Substitutions in a minibinder for NADH-quinone oxidoreductase

The target is NADH-quinone oxidoreductase from a candidate division Zixibacteria bacterium, possibly a single domain of it.

Target sequence: MQNEQLVSQLVEKFGAQAEKVELNPAQPALVVDKSILVEFLKQIKEDENFKIDYLSCISAVDYLENGMEMNYHLCSIELRYKLTVKVKLDREKPEVPTIREIHPGADWHEREAWELFGIDIKGHPNLKTLLLPEDWKDGWPMRRDWEGNDDFVKMPEF

Starting binder: MKVELLKSVKLRDNIYLEVYLIEDDGVYYIAKLRVDVEEDKIDYMKITRADEEVVEYYIEVYRR

Modelled complex:
Amino acid sequence: MQNEQLVSQLVEKFGAQAEKVELNPAQPALVVDKSILVEFLKQIKEDENFKIDYLSCISAVDYLENGMEMNYHLCSIELRYKLTVKVKLDREKPEVPTIREIHPGADWHEREAWELFGIDIKGHPNLKTLLLPEDWKDGWPMRRDWEGNDDFVKMPEF
Amino acid sequence: MKVELLKSVKLRDNIYLEVYLIEDDGVYYIAKLRVDVEEDKIDYMKITRADEEVVEYYIEVYRR
Repeated sequence: MQNEQLVSQLVEKFGAQAEKVELNPAQPALVVDKSILVEFLKQIKEDENFKIDYLSCISAVDYLENGMEMNYHLCSIELRYKLTVKVKLDREKPEVPTIREIHPGADWHEREAWELFGIDIKGHPNLKTLLLPEDWKDGWPMRRDWEGNDDFVKMPEF
Repeated sequence: MKVELLKSVKLRDNIYLEVYLIEDDGVYYIAKLRVDVEEDKIDYMKITRADEEVVEYYIEVYRR
């Protein structure tokens, strides 16, 4: 099944709660509502036609006044499909359910998104810092309006 | 192997969060490091293999 057909079939199955993103046909993406995220990921993982069974990364994006976005970068190891699932978040109350029961590898990616962007991972059993100090109280360092941002460290050349 | 610093965030006086793009023989990785520049050490490091889409996202979001 070609990637364009994959996305079209997913949009038909999930209706108005899954929207095709018109980007690069080789890099298919969907926007899904946070309320169906867990069930959506479970179904595309377990369905023999999709087998989207590998989570390669979670990325968070801060669009300032245009909200925030969680991006779940997925693939099928067997069928070689790639899919990005996007969830749009209200920047004032950015929250999304944990997907750790579908993709256990999500656990640390979700903690990272929480500690760096302040996205509330609902149902995550252990939101502790990974990269930030344990006693961190200075906000969410990867948000674009964080006041300590943009320090430069020059790399040595070899 | 090629290493590019995408973003550096000062967390405290001597503590930085650094995000790197690493390319080695056609394979890409994203590395996130907590660095103590006074003690000249890396306190934490997470390296994840990244495909082209993940690389493009990190470049778009984090490259200065």

Nothing here is measured; every structure and outcome is a computed prediction.

1. What is the predicted effect on binding of changing the binder's R to Y at position 12 and V to I at position 61? Negative, compared with the starting binder, which is the template until a design betters it. R12, on the first strand, rests against target P133 and forms a salt bridge with target D135, which tyrosine cannot do. Binder V61, on the helix, only grazes the target. This design cannot be placed reliably, so either substitution could be responsible.

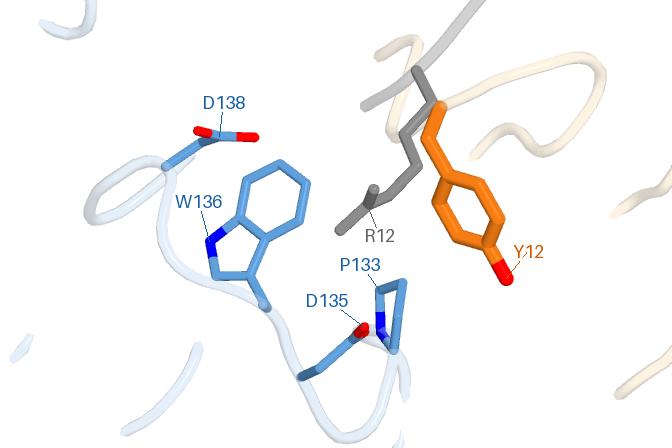
R to Y at position 12 near target P133 and D135, with the old side chain gray, the new one orange and target residues blue. Only one of the repeated predictions is pictured each time, with dashes for its possible hydrogen bonds; only those that persist from model to model count as bonds in the text.

2. Is a design with L to M at position 17 and K to S at position 32 worth synthesizing for tighter binding? Probably not; predicted binding looks unchanged. On the second strand, methionine keeps leucine's contact with target L131 and also reaches L116. On the third, serine trades lysine's salt bridge with target E112 for a hydrogen bond. The binder shifts and gains contacts elsewhere, which may offset the lost charge pairing.

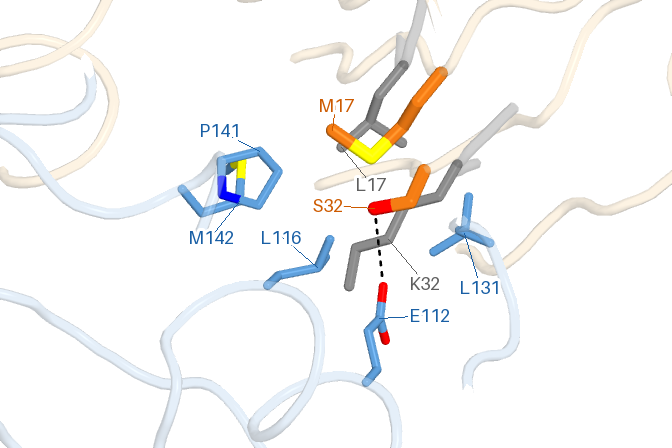
L to M at position 17 and K to S at position 32, near target E112, L116 and L131.

3. Is predicted binding worse or better with K to Q at position 32 and Y to F at position 62? Neither; it is about the same. Glutamine also hydrogen bonds to target E112, suggesting that a neutral polar group can serve here. Phenylalanine, on the helix, loses tyrosine's contact with target M142 and only brushes R144. The binder shifts, exchanging some hydrophobic contacts for others and for hydrogen bonds.

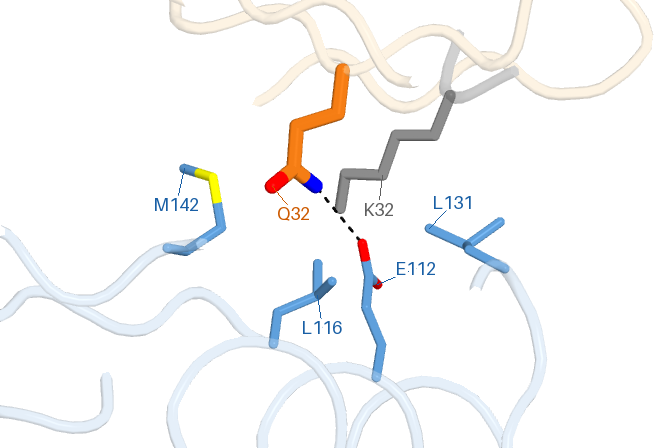
K to Q at position 32, near target E112, L116 and L131.

4. How do L to W at position 11, Y to W at position 20 and Y to V at position 44 affect predicted binding? Negatively, and no dependable binding mode emerges. In the template, L11 nestles among target L132, P133 and W136, where tryptophan may be too bulky. Y44, on the fourth strand, covers target L130 and L131, which valine may be too short to reach. Binder Y20 has no lasting contact at this stage.

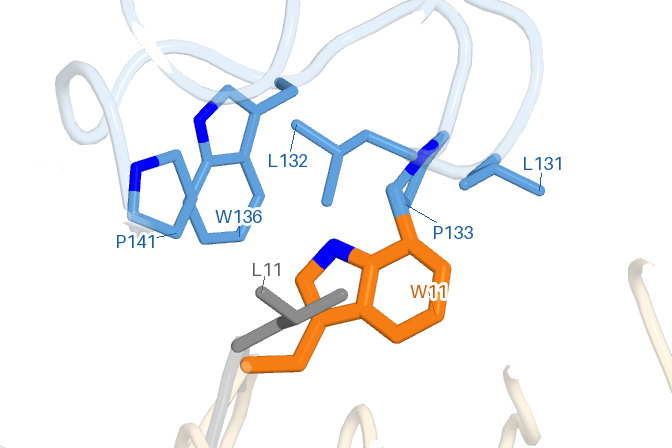
L to W at position 11, near target L132, P133 and W136.

5. Would S to T at position 8 and K to R at position 10 be worth making? Probably not; modelled binding is much the same. These first-strand residues skim target D150, W146 and G148 beforehand, and F152 and W136 afterward. Conservative substitutions at the margin of an interface plausibly have little to gain or lose.

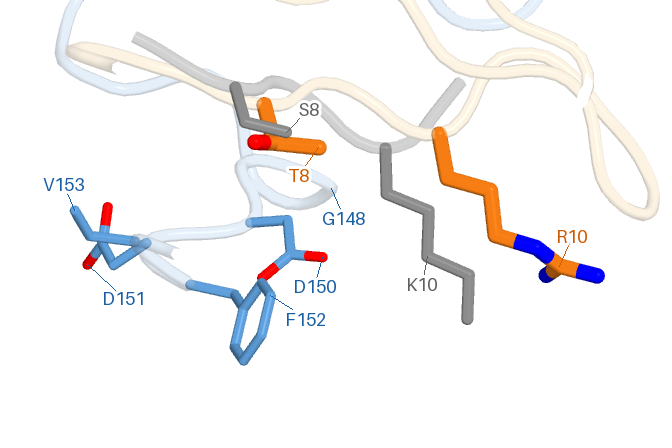
S to T at position 8 and K to R at position 10, near target G148, D150 and F152.

6. Is binding expected to be worse or better with L to K at position 17, E to Q at position 53 and E to P at position 60? Worse, with the binder's placement uncertain. Lysine puts a charge where leucine meets the hydrophobic target L131. Binder E53 hydrogen bonds to target T84, as glutamine in principle could. Binder E60 has no regular partner, but proline may distort its helix. These possible causes cannot be separated.

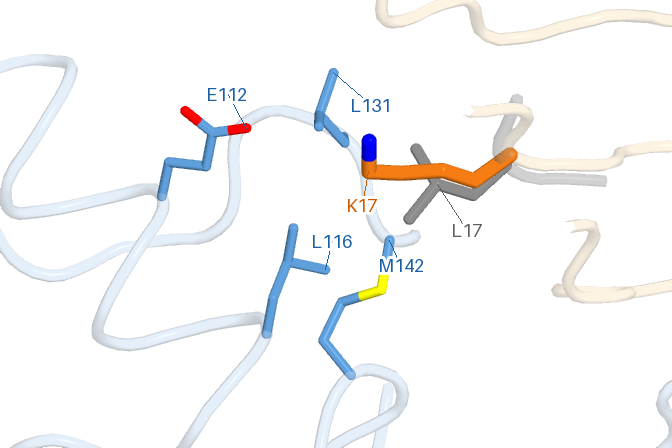
L to K at position 17, near target L116 and L131.

7. What is the computed effect of K to R at position 7, L to I at position 11 and K to R at position 46? Neutral. R7 stays against target M142, while its hydrogen bond moves from N149 to the backbone of P141. I11 holds target L132 and W136 but lets go of P133. R46 keeps lysine's bonds to target H109 and E112 and adds contact with W108. Similar chemistry seems to preserve each role.

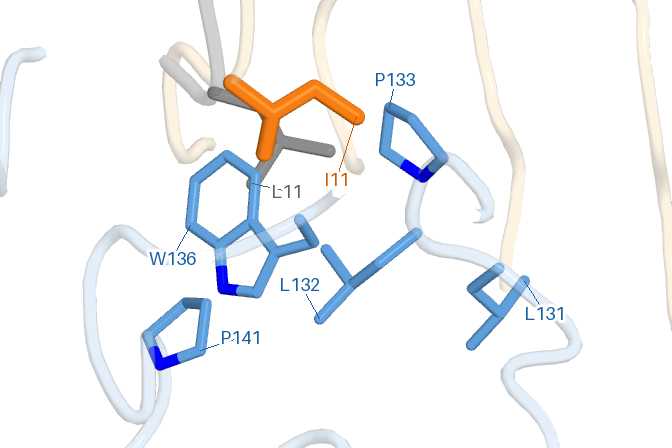
L to I at position 11, near target L132, P133 and W136.

8. Is it worth synthesizing S to A at position 8, K to R at position 10 and V to E at position 54? Probably not; predicted binding hardly moves. A8 meets target M155, and R10 forms a salt bridge with target D151. On the helix, E54 hydrogen bonds to target S59 and H73, where valine simply leaned on H73. However, the binder shifts and loses hydrophobic contacts at target L131, L132 and M142, perhaps cancelling those gains.

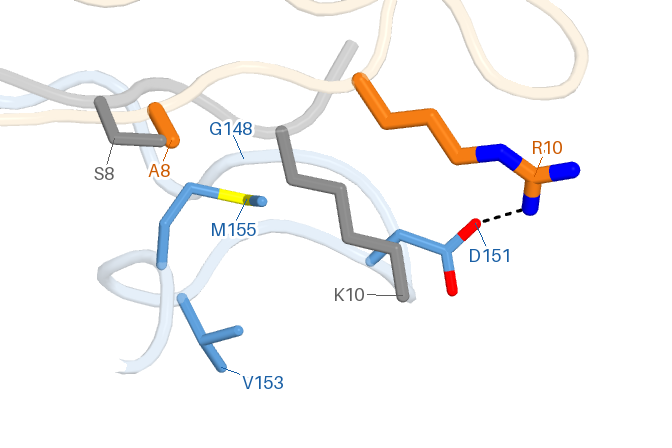
S to A at position 8 and K to R at position 10, near target D151 and M155.

9. Is modelled binding worse or better with V to I at position 9, R to S at position 12 and K to Y at position 46? Worse, and the complex is too uncertain to read. Isoleucine enlarges a side chain already against target W146. The other substitutions remove the positive charges that pair with target D135 and E112. Both designs lacking R12 fare worse, though neither isolates it.

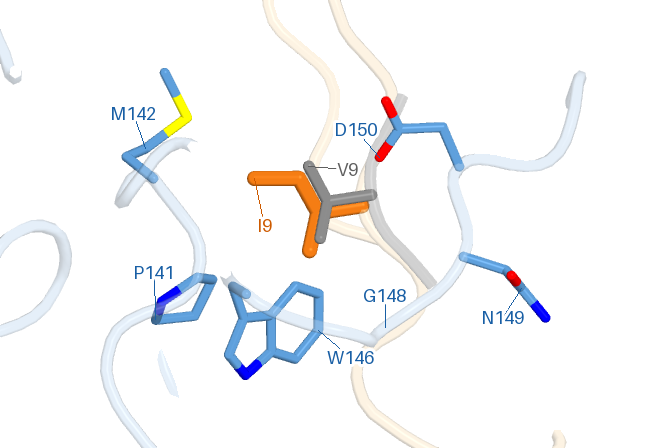
V to I at position 9, near target P141, M142 and W146.

10. What do E to Q at position 18, Y to F at position 57 and V to T at position 61 do to predicted binding? The effect is positive, and this design becomes the template. On the helix, tyrosine lay against target V61, whereas phenylalanine spreads across target S59, V61, N71 and H73. Binder T61 now contacts target V61 more fully than valine did. Q18 brushes target V153, K154 and P156, where glutamate had no lasting contact. A closer fit of the helix may explain the gain, but the credit belongs to the set.

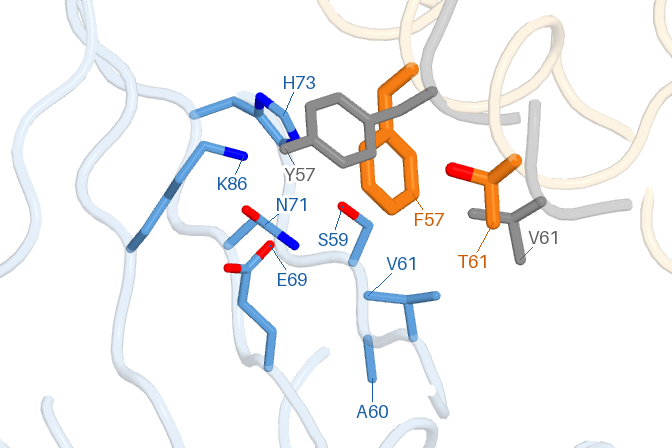
Y to F at position 57 and V to T at position 61, near target S59, V61, N71 and H73.

11. Are K to I at position 46 and T to N at position 48 worth making? Yes, likely so: predicted binding improves, and both enter the template. By now K46 only grazes target W108, while isoleucine lies against W108 and L131, hydrophobic neighbors that probably suit it better. N48, on the same strand, also reaches target W108, where threonine had no regular contact. Elsewhere, binder S8 gains hydrogen bonds to the backbone of target D151.

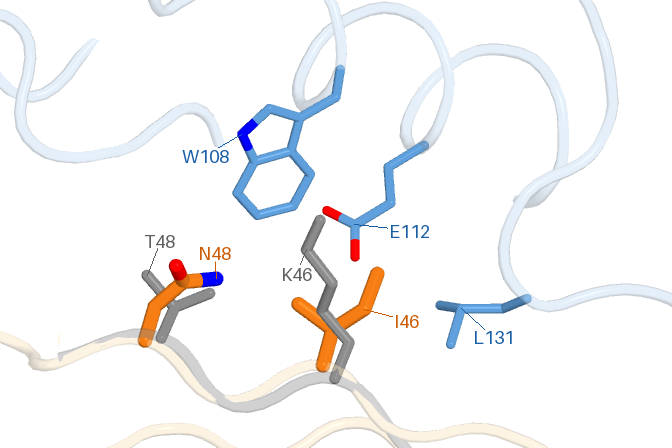
K to I at position 46 and T to N at position 48, near target W108 and L131.

12. Is predicted binding worse or better with Q to A at position 18 and F to Y at position 57? Worse, so the template stays. Tyrosine keeps target S59 and V61 and hydrogen bonds to the backbone of A60, but loses H73. Alanine only skims target M155, in place of glutamine's light contacts nearby. Binder K7 also loses its bonds to target N149 and D150, so the cost may lie away from the substituted sites.

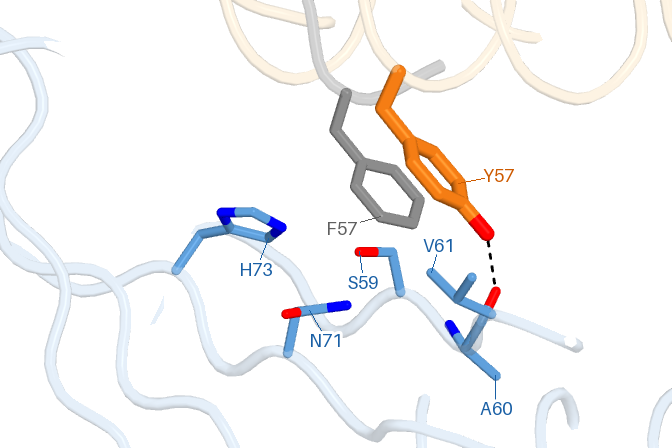
F to Y at position 57, near target S59, A60, V61 and H73.

13. What is the expected effect on binding of E to K at position 38, F to Y at position 57 and Y to F at position 58? Positive, and all three are carried forward. Tyrosine now lies against target V61 and Y63 and hydrogen bonds to the backbone of D62, leaving phenylalanine's partners S59 and H73. Loop position 38 stays clear of the target, and position 58 moves from grazing target S59 to grazing M142. Some first-strand bonds are lost, so the contacts explain the gain only partly. The same tyrosine accompanies a loss in design 12, suggesting that context matters.

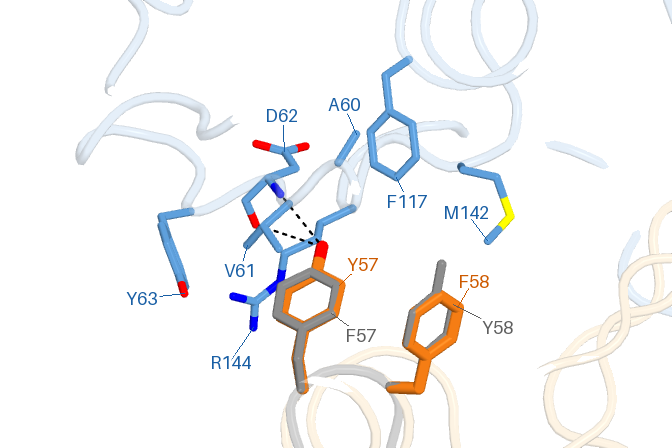
F to Y at position 57 and Y to F at position 58, near target V61, D62, Y63 and M142, with the old binder superimposed on the new pose.

14. Is a design with V to I at position 9 and V to S at position 54 worth synthesizing? No, it is predicted to bind far worse. Isoleucine adds target P141 and M142 to valine's contact with W146. Serine settles against target H73, which valine only brushed. These added contacts do not account for the drop, though both designs with I9 lose ground.

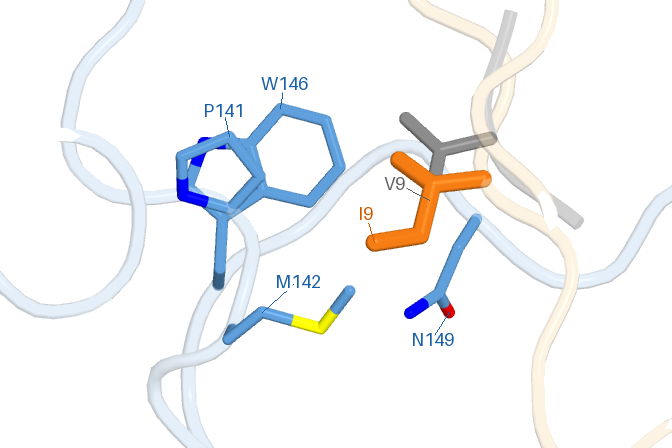
V to I at position 9, beside target P141, M142 and W146.

15. Is computed binding worse or better with L to W at position 11, D to S at position 51 and Y to K at position 57? Far worse, with no trustworthy placement. Tryptophan may again crowd the site formed by target L132, P133 and W136. Serine shortens a loop residue that touches target Q27, and lysine removes the ring lying against target V61 and Y63. Any of these could contribute.

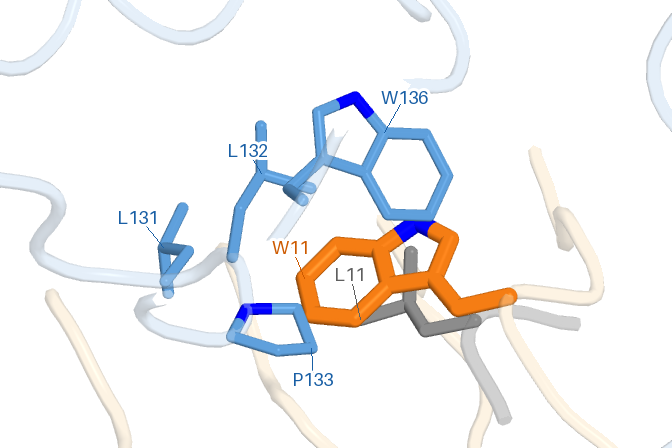
L to W at position 11, beside target L131, L132, P133 and W136.

16. How do K to A at position 32, R to E at position 34 and E to A at position 53 affect predicted binding? Very negatively, and the binder's position is unresolved. In the template, K32 pairs with target E112, R34 hydrogen bonds to the backbone of target L131, and E53 pairs with target K86. Alanine cannot form either salt bridge, and glutamate lacks arginine's hydrogen bond donors. Losing these together probably costs too much.

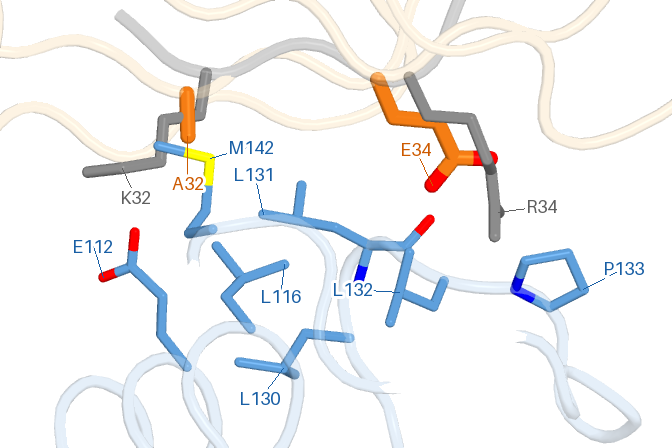
K to A at position 32 and R to E at position 34, near target E112, L116 and L131.

17. Are V to E at position 3, I to K at position 46 and T to I at position 61 worth making? No, modelled binding is far worse. E3, on the first strand, keeps valine's contact with target F158 but loses M155. K46 forms a salt bridge with target E112 but gives up isoleucine's contact with L131. I61 touches target V61, whereas threonine touched R144. Placing charges beside hydrophobic surfaces is a plausible cause.

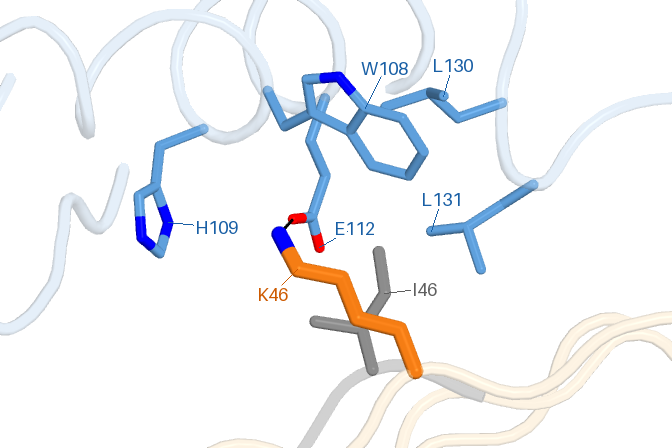
I to K at position 46, near target W108, E112 and L131.

Design 13 is the best overall, with a confidently modelled interface and predicted binding far better than at the start. It carries Q18, K38, I46, N48, F58 and T61, with position 57 back to its original tyrosine.

Final binder: MKVELLKSVKLRDNIYLQVYLIEDDGVYYIAKLRVDVKEDKIDYMIINRADEEVVEYFIETYRR

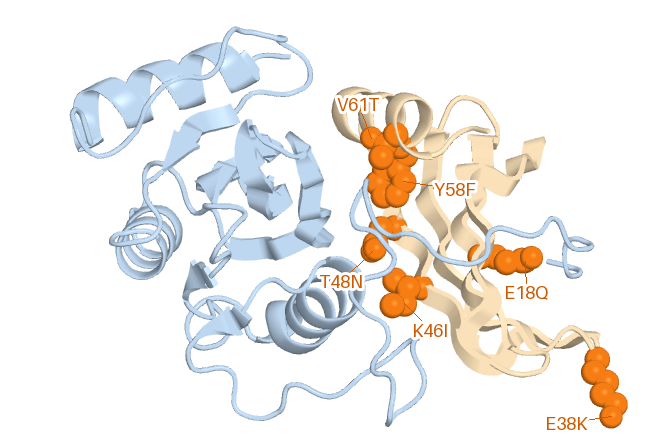
The final complex, with the target pale blue, the binder pale orange and side chains that differ from the start as orange spheres.

The predictions favor a hydrophobic face on the binder's strands. Binder L17, Y44 and I46 gather around target L131, L11 fits among target L132, P133 and W136, and V9 and V19 meet target W146 and M142. Binder V3, Y20, I22, L33 and I42 cover target M155, P156 and F158. Moderate size looks safest at the center, with valine at 9, leucine or isoleucine at 11, and leucine or methionine at 17.

Around that face, the models favor binder R12 for target D135, lysine or another hydrogen bond donor at 32 for target E112, R34 for the backbone of target L131, and E53 for target K86. The helix does best with an aromatic ring at 57 over target V61 and threonine at 61, while binder Y62 meets target M142.

The predictions argue against tryptophan at 11, isoleucine at 9 or 61, new charges at 3, 17 or 57, a return to lysine at 46, and stripping away the polar partners. Because every design combines substitutions, these are inferred preferences, and extra contacts alone do not ensure better predicted binding.